Design of a nanobody against a haloarchaeal integrase catalytic subunit

The most distinctive residue of the site was a tryptophan, set on a helix of the target among glutamine, phenylalanine and tyrosine side chains, with several arginines close by. The target was the integrase catalytic subunit from Halobacteria, possibly one domain of it; integrases insert mobile DNA into a host genome. The binder was a nanobody of 113 residues. Structures and changes in binding alike were computed, and no measurement has confirmed them. Numbering is sequential along each chain.

Target sequence: MRPADVHERKTLVRPIRTLRVLRTAKPSRVAVDETAVKINGEWSWLYAAIDIETKLILDIALFGRHGTDPAAAFLHQLKEKHDLSEAMSLVDQFGYRTALSRLGLSGQVNYTERNLIEKWFHTLKMRIDRFHNSWVGSRSSVREWLEQFMHYYNHQRPHQALDGKTPIEKVQN

Starting binder sequence: DVQLQASGGGSVQAGGSLRLSCVASQNIFGFFAMGWYRQVPGSQRERVALIEDDDADYAGSVEGRFTISRDNAKNSIYLQMNNLKPEDSAVYYCRAYGLGEYWGQGTQVTVSS

Modelled complex:
Amino acid sequence: MRPADVHERKTLVRPIRTLRVLRTAKPSRVAVDETAVKINGEWSWLYAAIDIETKLILDIALFGRHGTDPAAAFLHQLKEKHDLSEAMSLVDQFGYRTALSRLGLSGQVNYTERNLIEKWFHTLKMRIDRFHNSWVGSRSSVREWLEQFMHYYNHQRPHQALDGKTPIEKVQN
Amino acid sequence: DVQLQASGGGSVQAGGSLRLSCVASQNIFGFFAMGWYRQVPGSQRERVALIEDDDADYAGSVEGRFTISRDNAKNSIYLQMNNLKPEDSAVYYCRAYGLGEYWGQGTQVTVSS
């Protein structure tokens, strides 16, 4: 356990082996964005992609830097996990165009259909700040927390907008 | 070890109101979300309401009549149930979403015609 051996922290960082692995999806519209978070006094950059129609979190990644190279790396790993052949990536700035072009992916600057990812980032930043303030965290411990949050959101959180289904239930057929 | 204690159930005439409470044994900031489910004998538990931070989500059958709320200082969530109908009769359970699955003991709600 890093960075401190706090007795009660062991249960918060132990991943559950029975957590479901995210299954391959074929989204049509994907919100992609990044935000800065401060972890243990150092800036880190959280990248996320969400299928707007199913609310499925397609991936989350935490980098030590930002820019075209991390964006391309994130989009590359997203492409490896999911079928993006017909996807439109909805981004909030032109900086993503280079990364999308390098990977042969379609993209569009879109400000009106991104409320889900913006609200989602607001929630995550608040929770990462609370997590950090509770004890000194690391990028590794934040990554473990993000994996557990992604499992909760995709597999456990029902949405009335999805007729009471979870995002993974909406995708599966 | 997380414990959730639900209370506030009882018997009420149709059209009446009840307020359910659920108190957690630890700080609820650590949960991803909390919510209410209900169960009629012989059926699976169904989601009634969920609160994630300040955002609430409701089953269609209760939207407009039920309100979920949270009080972080009291480690509690609440379910205000207005305009109750006989079909709302069930055992109501609170649930927390965290690293594990956490359920409270149920509280019975009975709505008479």
């Amino acid at each position: 356990m890093r960075p401190a051996d706090v007795h009660e922290r062991k249960t918060l960082v132990r991943p559950i082996r029975t957590l479901r692995v995210l299954r391959t999806a074929k989204p049509s519209r994907v919100a992609v964005d990044e935000t800065a978070v401060k972890i243990n006094g150092e800036w880190s950059w959280l990248y996320a992609a969400i299928d707007i129609e199913t609310k499925l979190i397609l991936d989350i990644a935490l980098f030590g830097r930002h820019g075209t190279d991390p964006a391309a790396a994130f989009l590359h790993q997203l492409k490896e996990k999911h079928d993006l052949s017909e996807a439109m990536s909805l981004v909030d700035q032109f900086g993503y165009r280079t990364a999308l072009s390098r990977l042969g992916l379609s993209g569009q600057v879109n400000y009106t259909e991104r409320n889900l990812i913006e609200k989602w980032f607001h929630t995550l930043k608040m929770r990462i700040d609370r997590f950090h303030n509770s004890w000194v965290g690391s990028r590794s411990s934040v990554r473990e927390w993000l994996e557990q949050f992604m499992h909760y959101y995709n597999h456990q959180r029902p949405h009335q907008a999805l007729d009471g289904k979870t995002p993974i239930e909406k995708v599966q057929n | 070890d997380v414990q959730l204690q639900a209370s506030g159930g009882g018997s009420v005439q149709a059209g009446g109101s009840l307020r359910l409470s659920c108190v957690a044994s630890q700080n609820i900031f650590g949960f991803f979300a909390m919510g209410w489910y209900r169960q009629v004998p012989g059926s699976q538990r169904e989601r009634v309401a969920l609160i994630e931070d300040d955002d609430a989500d409701y089953a269609g059958s209760v939207e407009g009549r039920f309100t979920i709320s949270r009080d972080n200082a009291k480690n509690s969530i609440y379910l205000q149930m207005n305009n109750l109908k006989p079909e709302d009769s069930a055992v109501y359970y609170c649930r927390a979403y965290g690293l594990g699955e956490y359920w409270g003991q149920g509280t019975q709600v009975t709505v008479s015609s």

The tryptophan is the target's Trp145. In the starting model the binder's Phe32, in CDR1, lay against it and against the target's Gln148, Phe149 and Tyr152, while its backbone hydrogen-bonded to the target's Arg127. The binder's CDR2 carried four acids, Glu52, Asp53, Asp55 and Asp57, which formed salt bridges with the target's Arg157, Arg127, Lys119 and Arg157 respectively. In CDR3, the binder's Tyr97 packed on the target's Tyr152 and Gln156, and Leu99 on Gln148. Each mutant below was built on the best design so far and compared with it.

The first mutant carried p.Asp57Tyr in CDR2. Asp57 had paired with the target's Arg157, contacted His159 and Gln160, and hydrogen-bonded to the backbone of Gln160. The mutant was expected to be a stronger binder, and Tyr57 was carried forward. The tyrosine hydrogen-bonded to the target's Arg157 and packed on Arg157 and Pro158. The binder also shifted: its Leu99 gained contact with the target's Trp145, while Asp55 lost its salt bridge with Lys119. An aromatic ring probably suited the proline surface better than a small acid.

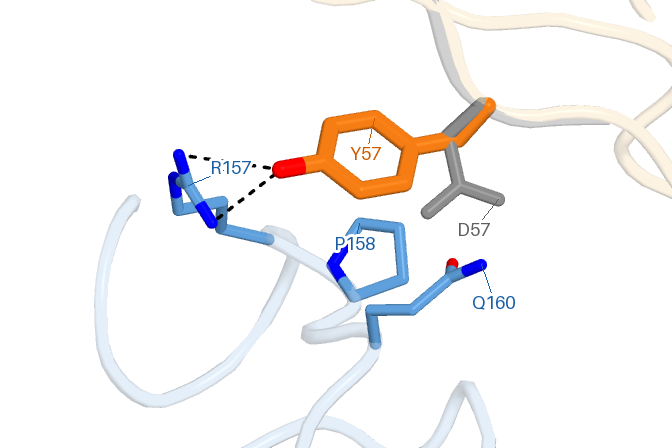
Close-up of p.Asp57Tyr, the old binder laid onto the new pose, with the old side chain gray, the new one orange and the target's Arg157, Pro158 and Gln160 blue. Only one of the repeated predictions is pictured each time, with dashes for its possible hydrogen bonds; the text goes by what most predictions agree on, which may be fewer bonds.

The next mutant carried p.Leu99Phe in CDR3, where the leucine packed on the target's Trp145 and Gln148. It was predicted to destabilize the complex, and Leu99 was kept. The phenylalanine held both contacts and added the target's Leu12, so lost contacts do not explain the result; the larger side chain may simply have fitted less well.

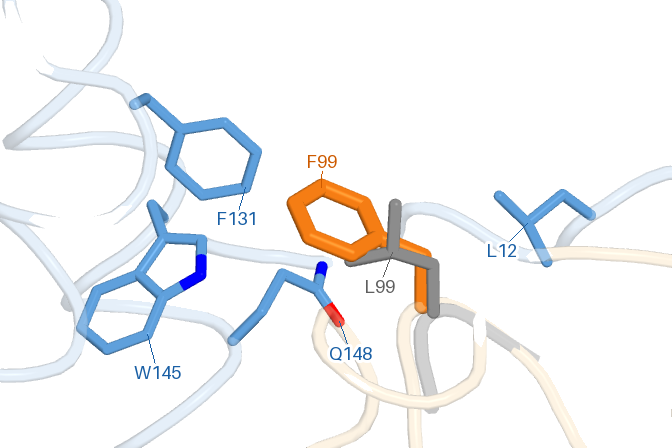
Close-up of p.Leu99Phe with the target's Leu12, Phe131, Trp145 and Gln148.

Two CDR2 mutations were then combined, p.Glu52Tyr and p.Tyr57Glu. In the shifted pose, Glu52 formed salt bridges with the target's Arg127 and Arg157 and a hydrogen bond to Tyr152, while Tyr57 covered Arg157 and Pro158. This mutant was expected to be a much weaker binder and was dropped. Neither new side chain could be placed reliably. Removing the acid that faced two arginines was probably costly, but the two mutations cannot be separated.

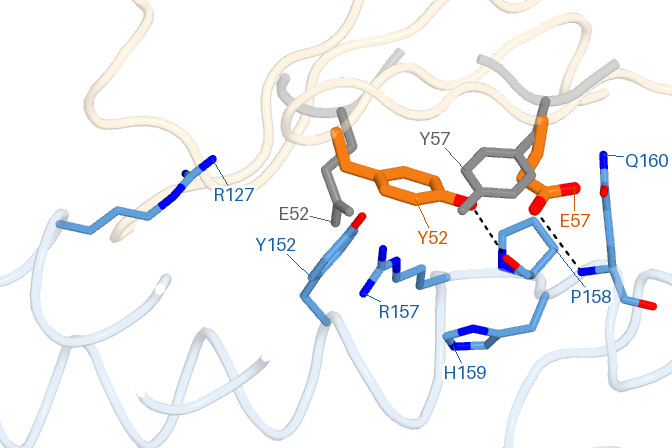
Close-up of p.Glu52Tyr and p.Tyr57Glu with the target's Arg127, Tyr152, Arg157, Pro158, His159 and Gln160.

The mutation p.Gly30Asn changed a CDR1 residue that had no lasting contact with the target. The mutant was predicted to leave the stability of the complex about unchanged, and Gly30 stayed. The asparagine hydrogen-bonded to the target's Ser134, a polar contact that apparently added little overall.

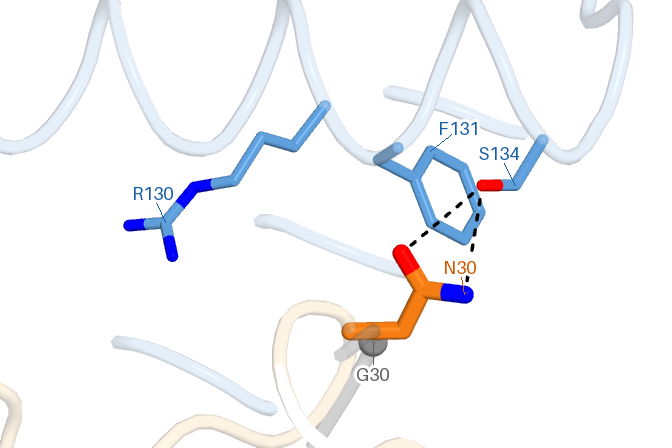
Close-up of p.Gly30Asn with the target's Arg130, Phe131 and Ser134.

Another double mutant joined p.Phe32Leu in CDR1 to p.Glu52Tyr in CDR2. It changed both the ring lying against the target's Trp145, Gln148, Phe149 and Tyr152 and the acid paired with Arg127 and Arg157. It was predicted to destabilize the complex strongly, and neither mutation was kept. The model gave no dependable position for either replacement. Loss of the negative charge at position 52 is again a likely contributor, though leucine's share remains unknown.

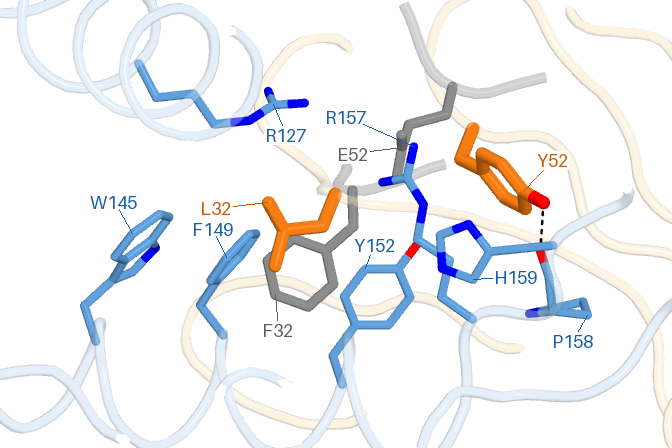
Close-up of p.Phe32Leu and p.Glu52Tyr with the target's Arg127, Trp145, Phe149, Tyr152, Arg157, Pro158 and His159.

The mutations p.Phe32Tyr and p.Leu99Pro altered two neighbors of the target's Trp145: Phe32, which also touched Gln148, Phe149 and Tyr152, and Leu99, which also touched Gln148. Together they were expected to give a much weaker binder, and both were dropped. Tyr32 still packed on the same four target residues and hydrogen-bonded to the backbone of Trp145 and Phe149, but its own backbone bond to Arg127 was gone. Pro99 kept only Trp145, and the binder's Gly100 gained a backbone hydrogen bond to Gln148. These contacts do not account for so large a loss.

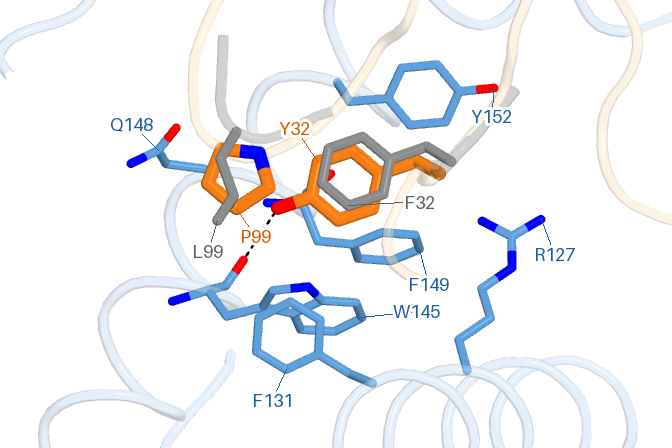
Close-up of p.Phe32Tyr and p.Leu99Pro with the target's Arg127, Phe131, Trp145, Gln148, Phe149 and Tyr152.

In CDR1, p.Phe29Tyr replaced a ring that packed on the target's Arg130. The mutant was expected to bind about as well as the best design so far, which stayed in place. Tyr29 kept the packing, and its backbone now hydrogen-bonded to Arg130. The added hydroxyl probably mattered little because the ring still covered the arginine.

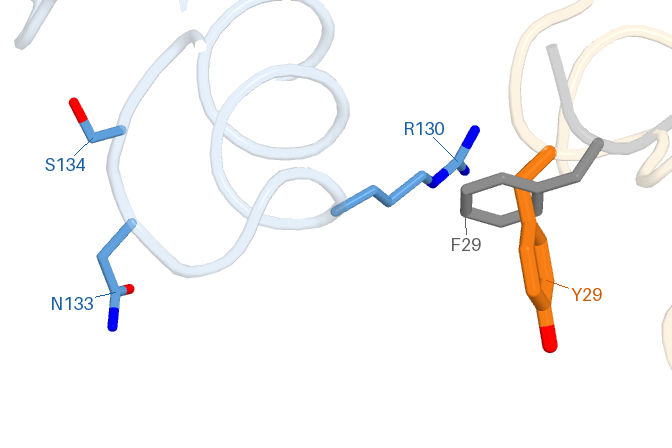
Close-up of p.Phe29Tyr with the target's Arg130, Asn133 and Ser134.

The pair p.Gly30Asn and p.Asp53Asn came next. Gly30 had no lasting target contact, whereas Asp53, in CDR2, formed salt bridges with the target's Arg127 and Arg130. Little change in the stability of the complex was predicted, and neither mutation was adopted. Asn30 only grazed the target's Phe131, and Asn53 made slight contact with Met126 and Arg127. The charge at position 53 therefore seemed dispensable here, perhaps because other acids remained nearby.

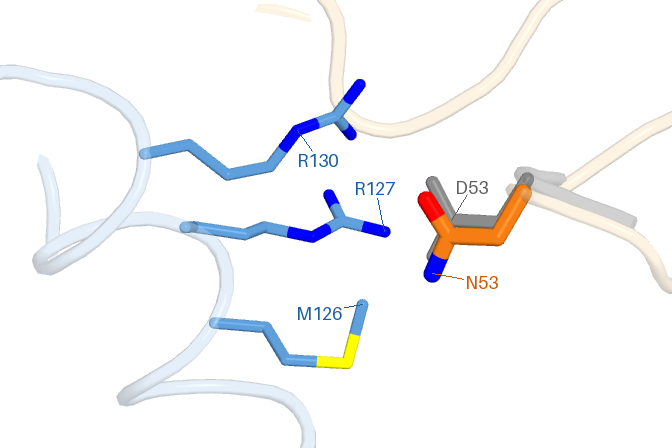
Close-up of p.Asp53Asn with the target's Met126, Arg127 and Arg130.

Tested alone, p.Leu99Pro again replaced the leucine that packed on the target's Trp145 and Gln148. This mutant was predicted to be about as strong a binder as the best design so far, and Leu99 was retained. Pro99 stayed on Trp145, and the backbone of the binder's Gly100 bonded to Gln148, which may have offset the lost packing. The large loss seen when Pro99 was paired with Tyr32 thus pointed to the tyrosine, or to the combination.

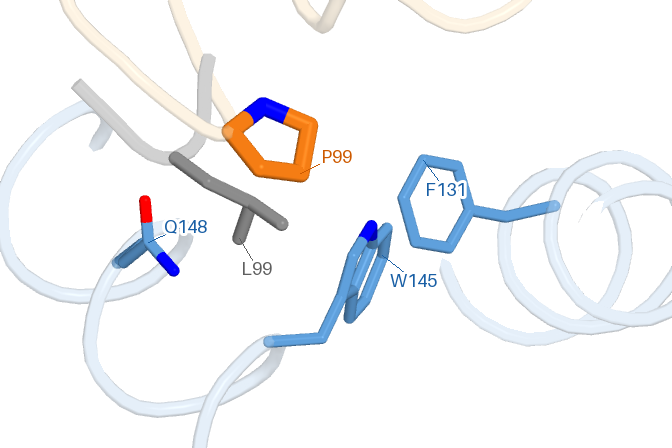
Close-up of p.Leu99Pro with the target's Phe131, Trp145 and Gln148.

The mutations p.Phe32Tyr and p.Tyr97Glu then changed the ring on the target's Trp145 together with the CDR3 tyrosine that packed on Tyr152 and Gln156. The mutant was predicted to destabilize the complex strongly, and both original residues stayed. Neither new side chain settled into a trustworthy position. Replacing an aromatic ring with a charged chain at position 97 probably removed useful packing, but the tyrosine at 32 may have contributed.

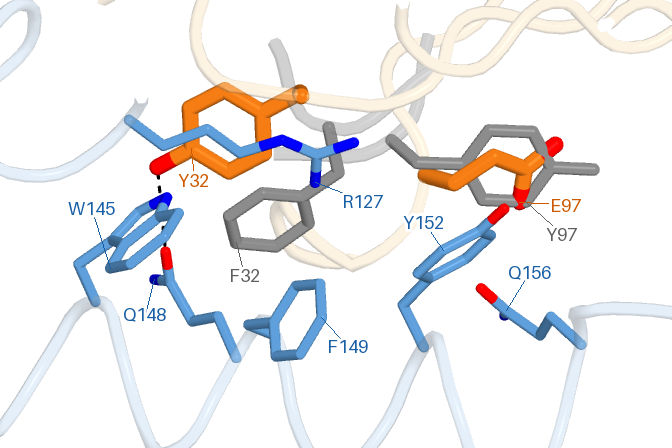
Close-up of p.Phe32Tyr and p.Tyr97Glu with the target's Arg127, Trp145, Gln148, Phe149, Tyr152 and Gln156.

Two CDR3 contacts were changed by p.Tyr97Ala and p.Leu99Asp: the packing of Tyr97 on the target's Tyr152 and Gln156, and that of Leu99 on Trp145 and Gln148. A much weaker binder was expected, and the mutant was set aside. The modelled positions of both replacements were unreliable. Losing two hydrophobic side chains at once is a plausible cause, with no way to divide the blame.

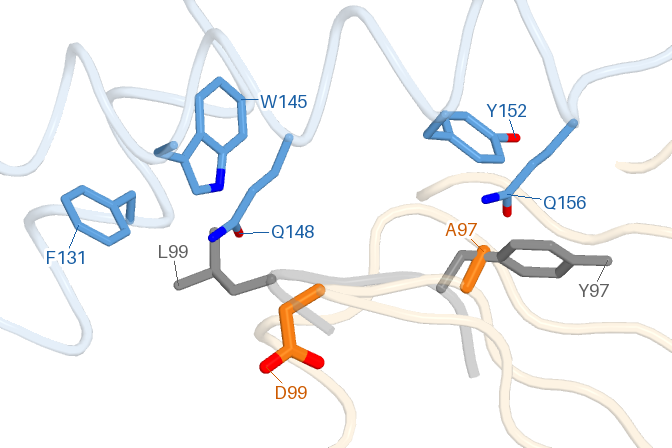
Close-up of p.Tyr97Ala and p.Leu99Asp with the target's Phe131, Trp145, Gln148, Tyr152 and Gln156.

The next mutant paired p.Asp53Asn, which removed the acid facing the target's Arg127 and Arg130, with p.Leu99Trp, at the leucine on Trp145 and Gln148. It was predicted to destabilize the complex strongly, and neither mutation was kept. Asn53 hydrogen-bonded to Arg127, while Trp99 touched Trp145 but no longer Gln148. Since Asn53 had cost little alongside Asn30, the bulky tryptophan is the likelier culprit, though this was not isolated.

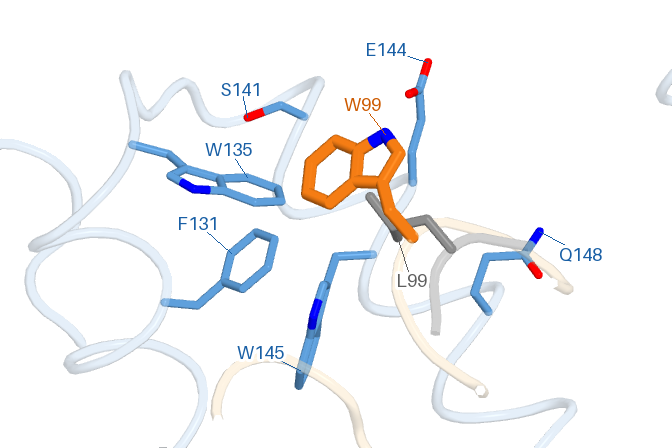
Close-up of p.Leu99Trp with the target's Phe131, Trp135, Ser141, Glu144, Trp145 and Gln148.

The mutations p.Phe29Leu in CDR1 and p.Ala56Thr in CDR2 were combined. Phe29 packed on the target's Arg130, and Ala56 had no lasting contact. The mutant was expected to be a stronger binder, so Leu29 and Thr56 joined Tyr57 in the best design so far. Leu29 still packed on Arg130 and gained a backbone hydrogen bond to it; Thr56 touched nothing steadily. The binder shifted, and its Glu52 lost its packing on Arg157. The contacts do not explain the gain, nor show which mutation produced it.

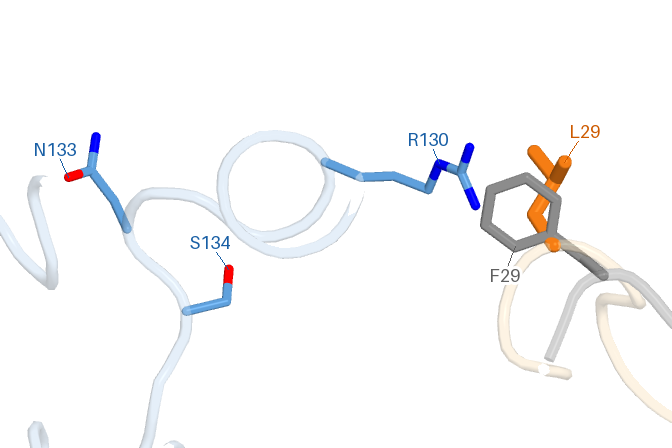
Close-up of p.Phe29Leu with the target's Arg130, Asn133 and Ser134.

In CDR3, p.Tyr97Gly and p.Gly98Arg replaced the tyrosine on the target's Tyr152 and Gln156 and a glycine that only brushed Gln148. The mutant was predicted to destabilize the complex strongly, and both were rejected. No reliable placement emerged for either residue. Glycine has no side chain to replace the lost ring, but the added arginine may also have done harm.

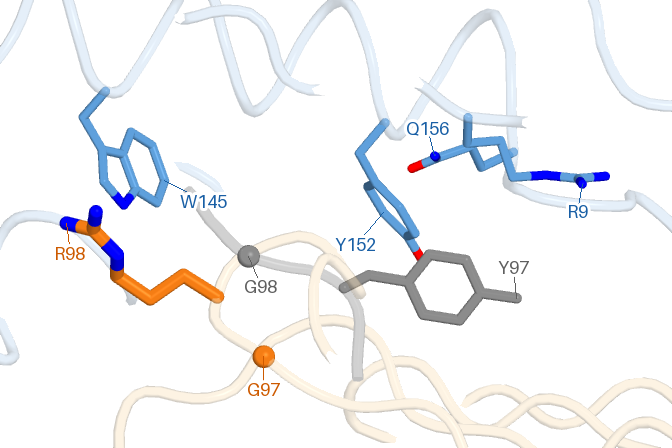
Close-up of p.Tyr97Gly and p.Gly98Arg, laid onto the earlier design's pose, with the target's Arg9, Trp145, Tyr152 and Gln156.

The mutations p.Leu29Gln and p.Leu99Ser replaced two leucines, one on the target's Arg130 and the other on Trp145 and Gln148. The mutant was expected to be a weaker binder, and both leucines stayed. Gln29 kept only the backbone bond to Arg130, and Ser99 scarcely reached Gln148, although the binder's Glu52 regained packing on Arg157. Reduced hydrophobic contact probably explains the loss, at one position or both.

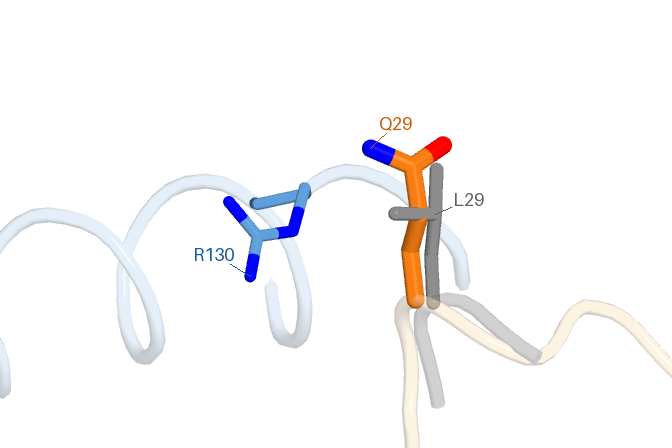
Close-up of p.Leu29Gln with the target's Arg130.

At position 57, p.Tyr57Asn replaced the CDR2 tyrosine that now packed on the target's Pro158 and Gly164. The mutation was predicted to destabilize the complex, and Tyr57 was kept. Asn57 still met Pro158 but lost Gly164, and the binder shifted. The smaller, polar side chain probably covered less of this surface.

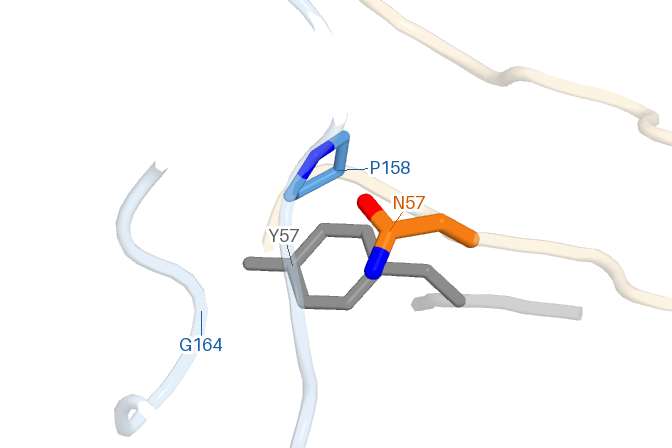
Close-up of p.Tyr57Asn with the target's Pro158 and Gly164.

A single mutation, p.Tyr97Gln, tested the CDR3 tyrosine packed on the target's Tyr152 and Gln156. A much weaker binder was expected, and Tyr97 remained. Gln97 touched Tyr152 but not Gln156. New contacts elsewhere, from the binder's Glu52 to Arg157 and from its Arg95 to Gln156 by a hydrogen bond, did not compensate. Loss of the aromatic ring is the likely reason.

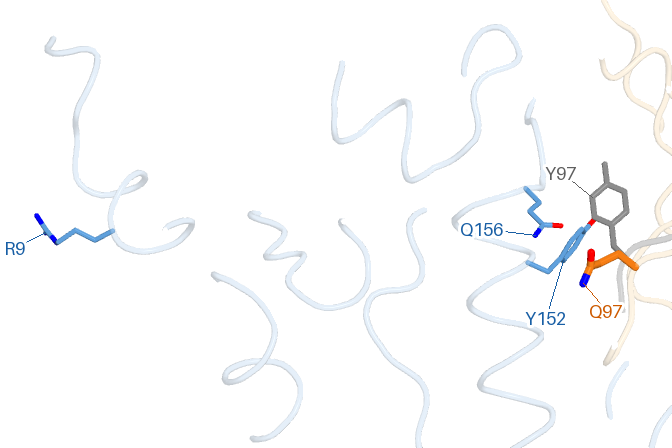
Close-up of p.Tyr97Gln with the target's Arg9, Tyr152 and Gln156.

The mutations p.Leu29Asp and p.Glu101Gly altered the CDR1 leucine on the target's Arg130 and a CDR3 acid without lasting contact. The mutant was predicted to destabilize the complex, and neither mutation was kept. Asp29 hardly met Arg130 despite its opposite charge, Gly101 touched nothing steadily, and the binder shifted, with Glu52 again packing on Arg157. Lost hydrophobic packing at 29 may be responsible, but the change at 101 was not tested separately.

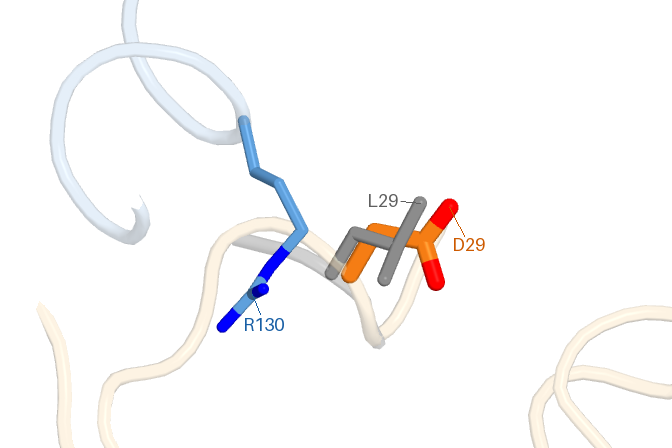
Close-up of p.Leu29Asp with the target's Arg130.

The overall best design was therefore the one carrying p.Asp57Tyr, p.Phe29Leu and p.Ala56Thr. It was expected to be a much stronger binder than the starting design, although its modelled interface was only moderately certain.

Best design sequence: DVQLQASGGGSVQAGGSLRLSCVASQNILGFFAMGWYRQVPGSQRERVALIEDDDTYYAGSVEGRFTISRDNAKNSIYLQMNNLKPEDSAVYYCRAYGLGEYWGQGTQVTVSS

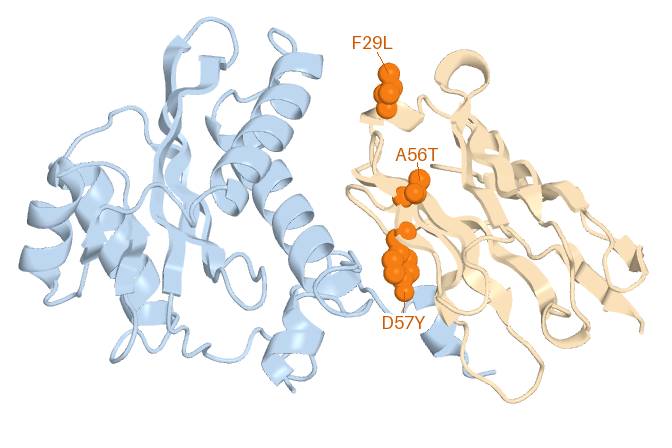
The whole complex, with the target pale blue, the binder pale orange and the side chains that differ from the start shown as orange spheres.

The predictions favor a binder that sets aromatic and hydrophobic side chains against the target's helix and acids against its arginines. The clearest requirement was Tyr97, on the target's Tyr152 and Gln156: glutamine alone was costly, and every mutant lacking this tyrosine fared much worse. Phe32, against Trp145, is best kept, since all mutants that changed it fell sharply, though always with a second mutation. Position 57 favored tyrosine, over aspartate at the start and over asparagine later, to cover Pro158.

Position 99 favored a modest hydrophobic side chain near Trp145. Leucine and proline served about equally, phenylalanine was worse, and tryptophan, serine and aspartate appeared only in weaker double mutants. At position 29, phenylalanine and tyrosine were equivalent over Arg130, and leucine came with a gain shared with Thr56; the polar glutamine and the acidic aspartate are best avoided, with the doubt that each was tested in a pair. Glu52, facing Arg157, should probably stay acidic, as both mutants with tyrosine there were much weaker, but neither isolated it. Asp53 seemed more replaceable, and a new polar contact from position 30 brought no clear benefit. A further contact, then, is not in itself a reason to expect tighter binding.